# Mutational analysis of a nanobody designed against CsrA

The target was the carbon storage regulator CsrA from Pseudomonas.

Target sequence: MGYLVKNFSSGQSVSITLAEDADCLELAKRMAGTGIRINTIKAKASNARIGFHAPAGLTPKKHYDDHLREGFLALTRKVDEAICITIQPWADPQAALLSLKREGIWVVFFGPHNGGIKLLIQAPQELLVLREELVR

Starting nanobody, numbered sequentially along the chain: EVQLVESGGGQVETGGSLRLSCQASGSILSFNNMAWFRQRPGKEREFVATIANFNGRTTYGSSVKGRFTISRDNAKSTVYLQMNSLKPEDTAVYYCYAYNPDEISWGQGTQVTVSS

Backbone model:
């Protein structure tokens, strides 16, 4: 599975949720390993082009409005920079998937900001959201 | 870059108690999670306890649940681990951990030794 590219205006969002027929055992392994990668391809005055690499069993879906709730994470990413979403070192991978199934992952895009975009991310606490350069 | 310094380790008899502290050089409110890990002799580092900054939710490793309590004092930029009913198997170096998407920090560790 793999790679999707979507365009976003400021305030638009994506949800990443489990597919109906996801292989949860294999998905847990993939999330504990490489996880999800989200990269900024272009950032322009009114929109951004975003790439999504996700394991089979996860479905990114674009929304035309924001989906902001309490407890979000904030990051700024420039063109060609990425974030990775994996599983926290303290979390059981199966428990992380149950939380992911219940809550989903939500990312709201705001831009432009200094040659890049601002991302607001709401994810289960069992997931590890990091800027890519910290992933080893 | 936030520095984490653990203290409160030492020697204690089986059944005893210790309280570990982790002092941060800056505000711990900038992190999403604070946690304790430990490394027993010859073993890989293992999870002990975590506290989520946003909602205070705590999670414990199965071997310490019911005996250890993680807590924090935001004003003092400090995270604690209260360790009760200690066993020889709890002998390890204990490490503090702090996480947000822009920063992962580990402390240098404090030794806990539980004698029979």
């Amino acid at each position: 599975m793999g790679y999707l590219v979507k365009n976003f205006s400021s305030g638009q969002s994506v949800s990443i949720t489990l597919a109906e027929d996801a292989d949860c055992l294999e998905l847990a392994k993939r999330m504990a390993g490489t996880g999800i990668r989200i990269n900024t391809i272009k950032a322009k005055a009114s929109n951004a082009r975003i790439g999504f690499h996700a394991p089979a069993g996860l479905t990114p879906k674009k929304h035309y409005d924001d989906h902001l709730r309490e407890g979000f994470l904030a990051l700024t990413r420039k063109v060609d920079e990425a974030i990775c979403i994996t599983i926290q070192p303290w979390a059981d991978p199966q428990a992380a998937l149950l939380s992911l199934k219940r809550e989903g992952i939500w990312v709201v895009f705001f831009g432009p900001h200094n040659g890049g975009i601002k991302l607001l991310i709401q994810a289960p606490q069992e997931l590890l959201v990091l800027r890519e350069e910290l992933v080893r | 870059e936030v520095q984490l310094v653990e203290s409160g380790g030492g020697q204690v008899e089986t059944g005893g108690s210790l309280r570990l502290s982790c002092q941060a050089s800056g505000s711990i409110l900038s992190f999403n999670n604070m946690a304790w890990f430990r490394q027993r002799p010859g073993k890989e580092r293992e999870f002990v306890a975590t506290i989520a900054n946003f909602n205070g939710r705590t999670t414990y490793g199965s071997s310490v649940k019911g005996r250890f309590t993680i807590s924090r004092d935001n004003a003092k930029s400090t995270v604690y681990l209260q360790m009760n009913s200690l066993k020889p198997e709890d002998t390890a170096v204990y490490y503090c951990y702090a996480y947000n998407p822009d920063e992962i920090s580990w402390g240098q560790g404090t030794q806990v030794t539980v004698s029979s």

All structures and binding effects described here were computed, and would have to be confirmed by experiment.

## 1. Mutant N32A

N32, in CDR1 of the nanobody, rested against L73 on a target strand. Replacing it with alanine was predicted to leave binding essentially unchanged. A32 only grazed L73, while hydrogen bonds appeared elsewhere, from nanobody T59 to target Q125 and from nanobody Y97 to target Q88. The asparagine probably contributed little, or the new bonds offset its loss. The starting design remained the parent sequence.

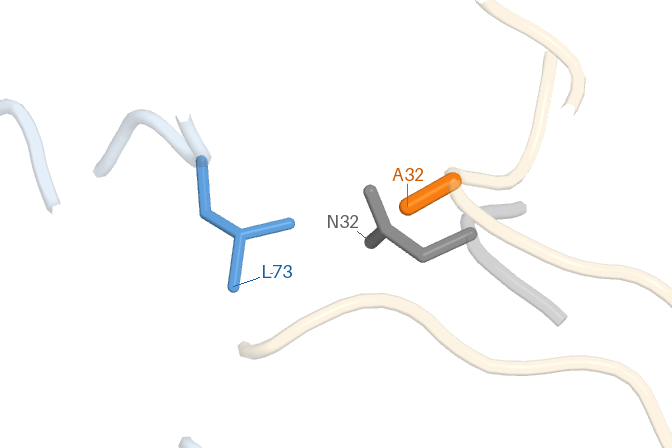
N32A beside target L73, with the old side chain in gray, the new one in orange and target residues in blue, as in all the close-ups. Each close-up shows one of several predicted models, with close polar atoms joined by dashes; some don't hold up in repeat predictions, and the text doesn't count them.

## 2. Mutant T50E/Y99W

T50, in CDR2, lay against W90 in a target loop. Y99, in CDR3, contacted target Q88, L128, V129 and L130 and formed a hydrogen bond to the V129 backbone. The double mutant was predicted to bind far worse and was discarded. It could not be placed reliably on the target, so its contacts were unknown. A charge beside the W90 ring or a bulkier side chain against the strand could each have been responsible.

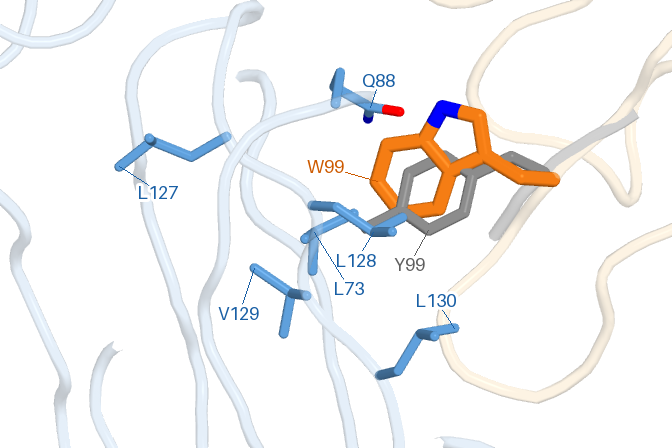
Y99W with target L73, Q88 and L127 to L130.

## 3. Mutant F54L/Y97N/Y99F

In the parent sequence, F54 of CDR2 covered the target loop residues E70 and G71, Y97 of CDR3 leaned on target P89, and Y99 lay along target L128 to L130. Together, the three mutations were predicted to weaken binding greatly, and none was retained. No dependable complex emerged. The mutant had lost two aromatic rings and the Y99 hydroxyl at once, so the cost could not be assigned to any one change.

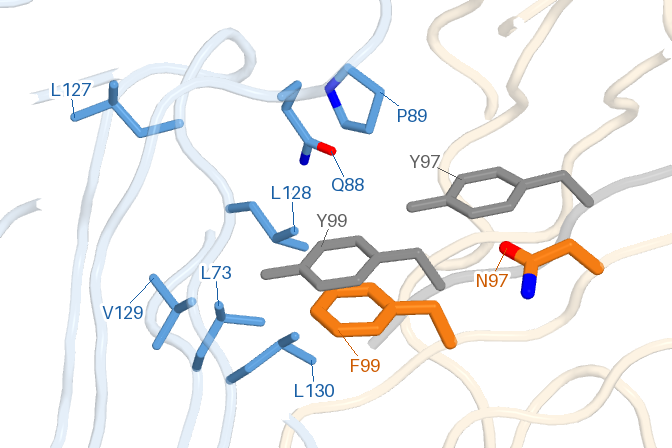
Y99F and Y97N with target L73, Q88, P89 and L127 to L130.

## 4. Mutant N32L

Here N32, the nanobody residue adjoining target L73, became leucine. This mutant was predicted to bind worse than the parent sequence, which was kept. Its position on the target was uncertain. Although pairing two leucines might seem favorable, the tolerance of asparagine and alanine suggested that this site suited a small or polar side chain better than a larger hydrophobic one.

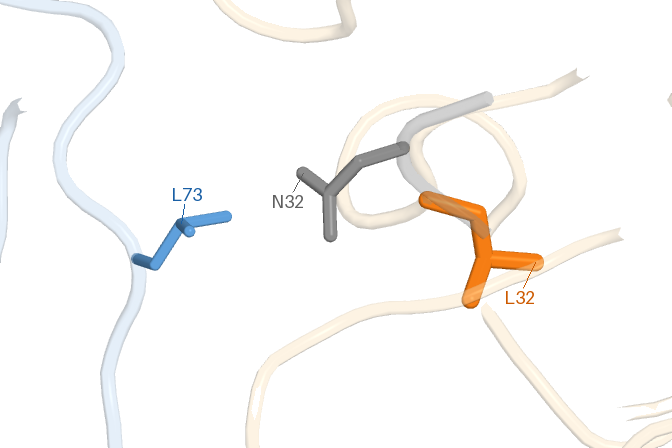
N32L next to target L73.

## 5. Mutant N33Q/T50V

Both mutations lay near target W90, which N33 of CDR1 only brushed and T50 of CDR2 contacted directly. The pair was predicted to strengthen binding substantially, and this mutant became the parent sequence.

Q33 lay against W90 and formed hydrogen bonds to it and to the backbone of target Q125. V50 kept its contact with W90. Elsewhere, nanobody Y97 gained a hydrogen bond to target Q88, and nanobody D102 settled against target R131. The extra methylene of glutamine probably brought its amide within reach of the target, while valine offered the indole ring a methyl group in place of a hydroxyl. This comparison did not separate the two contributions.

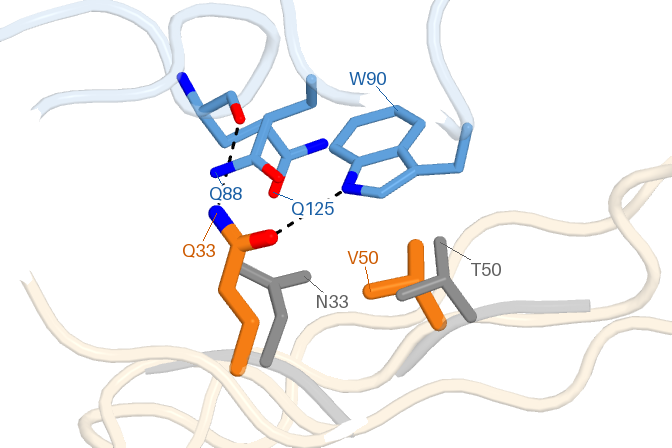
N33Q and T50V with target Q88, W90 and Q125.

## 6. Mutant Y99K

Nanobody Y99, now touching target Q88, L128 and V129 and still hydrogen-bonded to the V129 backbone, was changed to lysine. A large loss of binding was predicted, and the mutation was dropped. The binding mode could no longer be modelled with confidence. A flexible, positively charged side chain was probably a poor match for this largely nonpolar stretch of strand.

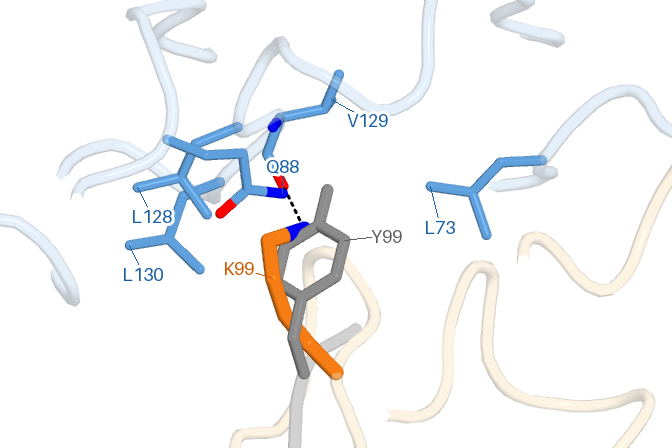
Y99K with target L73, Q88 and L128 to L130.

## 7. Mutant N100S

N100, in CDR3, made only glancing contact with target V129 and L130. With serine in its place, the nanobody was predicted to bind better, and the mutation joined N33Q and T50V in the parent sequence. S100 touched the same residues just as lightly, so the contacts did not explain the gain. The smaller side chain may have helped CDR3 adopt its bound shape.

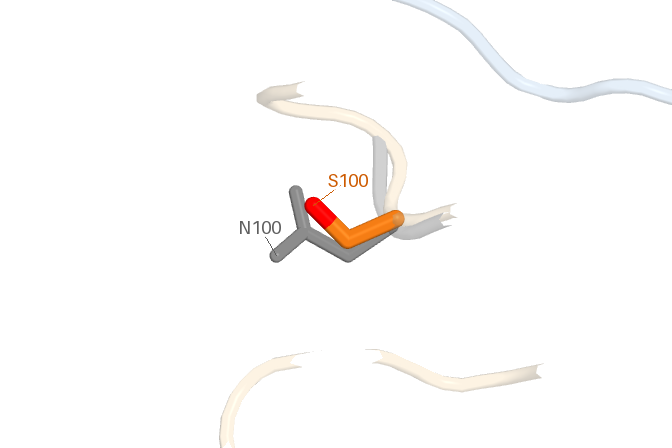
N100S, with no target residue close enough to be drawn.

## 8. Mutant V50A

Nanobody V50, which sat against target W90, was shortened to alanine. This was predicted to weaken binding sharply, so valine stayed. A50 still contacted W90, but with two fewer methyl groups it presumably covered the ring less completely. Nonpolar character alone thus appeared insufficient at this position without enough bulk.

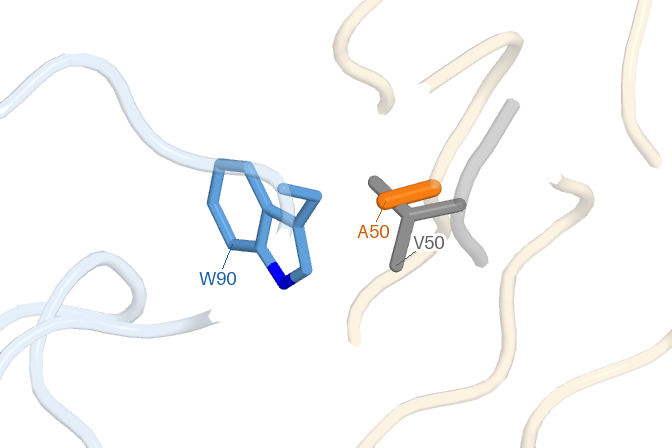
V50A against target W90.

## 9. Mutant N55R/Y97Q/P101I

N55, in CDR2, had no persistent contact with the target. In CDR3, Y97 was hydrogen-bonded to target Q88 and rested on P89, while P101 nestled against target L73 and L75 and shared a backbone-to-backbone hydrogen bond with R131. Much weaker binding was predicted for the triple mutant, which was set aside. It gave no trustworthy binding geometry. Losing the tyrosine ring or the backbone restraint of proline were both plausible causes, although neither was tested alone.

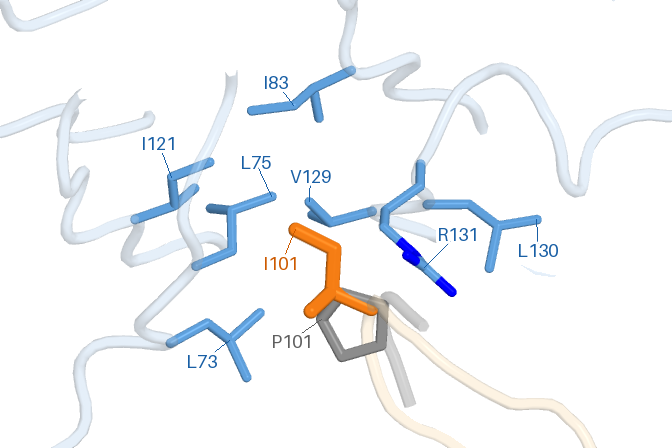
P101I with target L73, L75, I83, I121 and V129 to R131.

## 10. Mutant Y99L/P101R

These mutations replaced two CDR3 residues facing the target strands: Y99, beside Q88, L128 and V129, and P101, beside L73 and L75. The mutant was predicted to bind much worse, and the parent sequence stood. No convincing placement was found. Arginine would have brought a long, charged side chain to the target leucines, and leucine lacked the tyrosine hydroxyl, but their effects could not be distinguished.

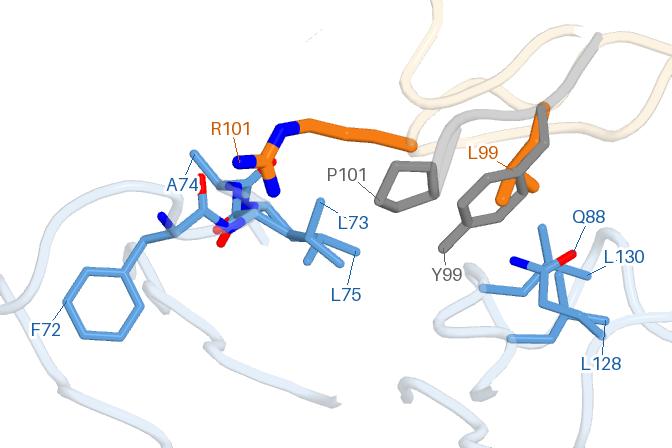
Y99L and P101R, laid onto the pose of the parent sequence, with target F72 to L75, Q88, L128 and L130.

## 11. Mutant R57Q

R57, in CDR2, only skimmed target Q125. Its replacement with glutamine was predicted to make no appreciable difference to binding, and arginine was retained. Q57 met Q125 equally lightly. In this parent sequence, the positive charge apparently added little to the interface.

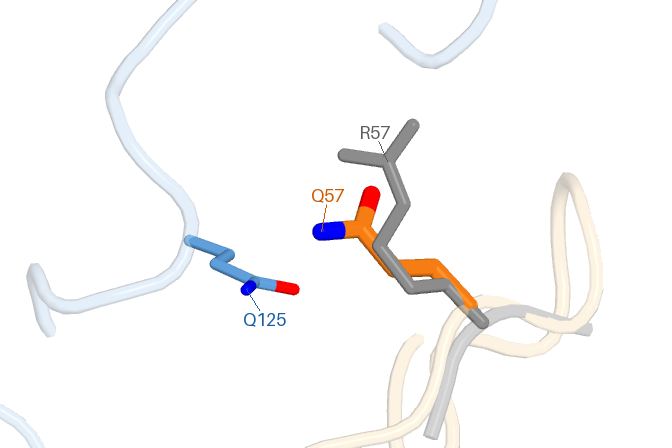
R57Q near target Q125.

## 12. Mutant Y99M/P101Q

Y99, with its hydrogen bond to the target V129 backbone, became methionine, and P101, which adjoined target L73 and L75, became glutamine. The combination was predicted to weaken binding severely and was not carried forward. Its orientation on the target remained unresolved. Exchanging two rings for flexible side chains may have loosened CDR3, and glutamine would also have placed a polar group beside the leucines.

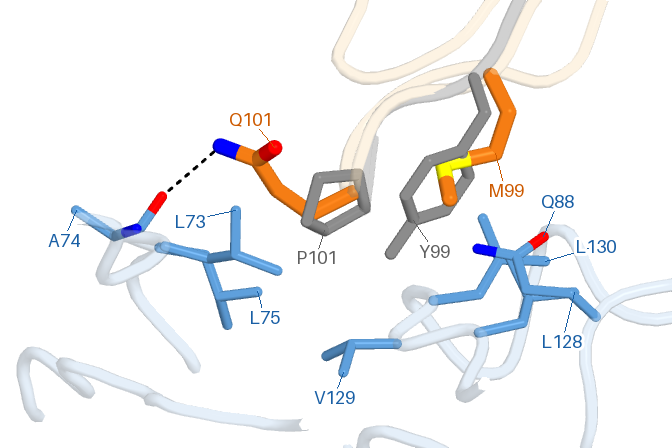
P101Q and Y99M with target L73 to L75, Q88 and L128 to L130.

## 13. Mutant S30N/V50T/N55Y

Neither S30 in CDR1 nor N55 in CDR2 engaged the target consistently, whereas V50 lay against target W90. The mutant was predicted to bind far worse, leaving the parent sequence unchanged. N30 found no lasting partner, Y55 just reached target E70, and T50 still contacted W90. The return of a hydroxyl beside the indole was a reasonable suspect, consistent with the earlier results at position 50, but the other mutations could also have contributed.

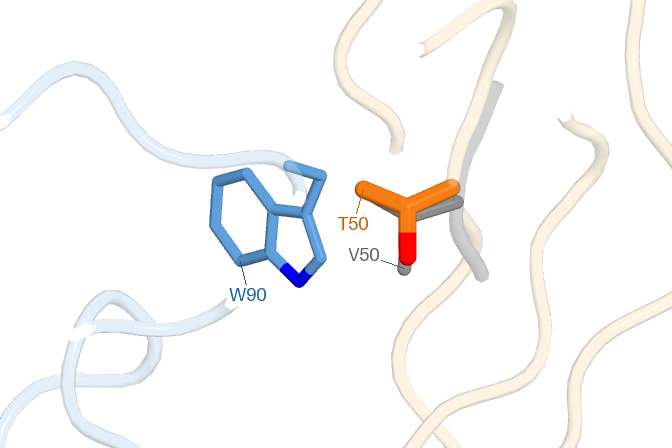
V50T beside target W90.

## 14. Mutant F54I/Y99P/E103R

F54 covered target E70 and G71, and Y99 contacted target Q88, L128 and V129, with its hydrogen bond to the V129 backbone. Nanobody E103, in CDR3, lightly touched L134 in a target helix. These mutations were together predicted to strengthen binding, and all three entered the parent sequence.

I54 kept only the G71 contact, P99 merely grazed Q88 and L128, and R103 remained at the edge of L134. Nanobody Q33 no longer lay against W90, although its hydrogen bond persisted, and nanobody D102 lost its close contact and salt bridge with target R131. Meanwhile, nanobody R57 gained a salt bridge to target E126, while also approaching the like-charged target R102.

With so much contact lost, the gain was not readily explained, and no single mutation could be credited. Proline may have stiffened CDR3 enough to compensate for the tyrosine, as the other replacements at position 99 might not have done.

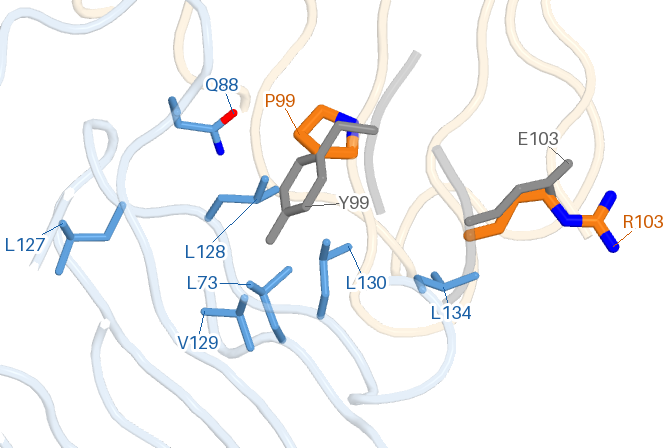
Y99P and E103R with target L73, Q88, L127 to L130 and L134.

## 15. Mutant S30Y/R57E

Nanobody S30 was in marginal contact with target L73. R57 now formed salt bridges with target E103 and E126 and a hydrogen bond with Q125, close to target R102. The double mutant was predicted to bind considerably worse and was rejected. Y30 made no stable contact, and E57 retained only a faint one with Q125. Charge reversal probably replaced attraction to the two glutamates with repulsion, although S30Y may have shared the cost.

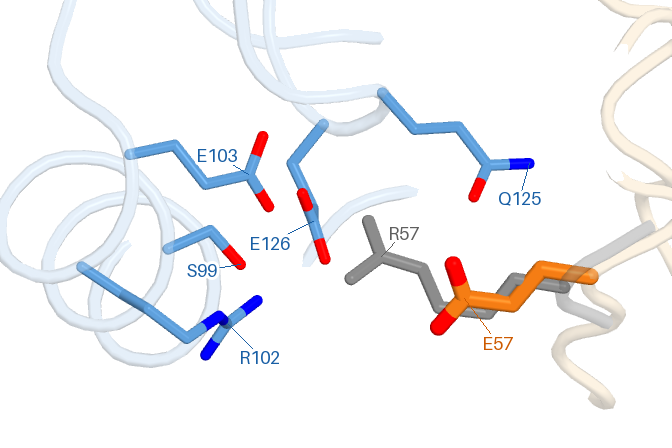
R57E with target S99, R102, E103, Q125 and E126.

## The best design and the preferences of CsrA

Mutant F54I/Y99P/E103R, which also carried N33Q, T50V and N100S, was the best design overall. It had a confidently modelled interface and was predicted to bind far better than the starting nanobody.

Final sequence: EVQLVESGGGQVETGGSLRLSCQASGSILSFNQMAWFRQRPGKEREFVAVIANINGRTTYGSSVKGRFTISRDNAKSTVYLQMNSLKPEDTAVYYCYAPSPDRISWGQGTQVTVSS

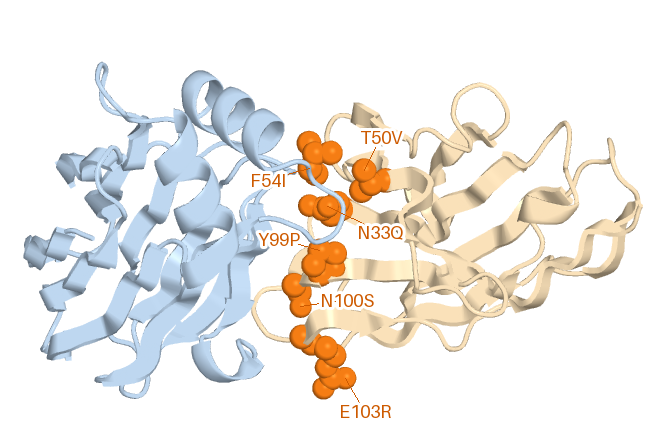
The whole final complex, with the target in pale blue, the nanobody in pale orange and the side chains that differ from the start as orange spheres.

The predictions favored a close, mostly nonpolar enclosure of target P89 and W90, supplied by nanobody F37, F47, V50, T59 and Y97. Position 50 did best with valine: alanine alone was costly, and mutants introducing threonine or glutamate fared poorly. Hydrogen bonds bordered this patch, from Q33 to target W90 and the Q125 backbone, and from Y97 to target Q88.

Along the target strands, the favored arrangement placed nanobody P101 against L73 and L75 and I104 against L130, with the backbones of P101 and D102 hydrogen-bonded to R131. Every mutant lacking Y97 or P101 was predicted to bind much worse, though each carried other mutations too. Serine was preferred to asparagine at position 100. Position 99 accommodated tyrosine, or proline together with F54I and E103R, so a large contact there did not appear essential.

At the periphery, the predictions favored a small or polar residue at position 32 and, in the final design, arginine at position 57 facing target E103 and E126. They argued against leucine at 32 and lysine at 99 and, less conclusively, against a negative charge at 50 or 57.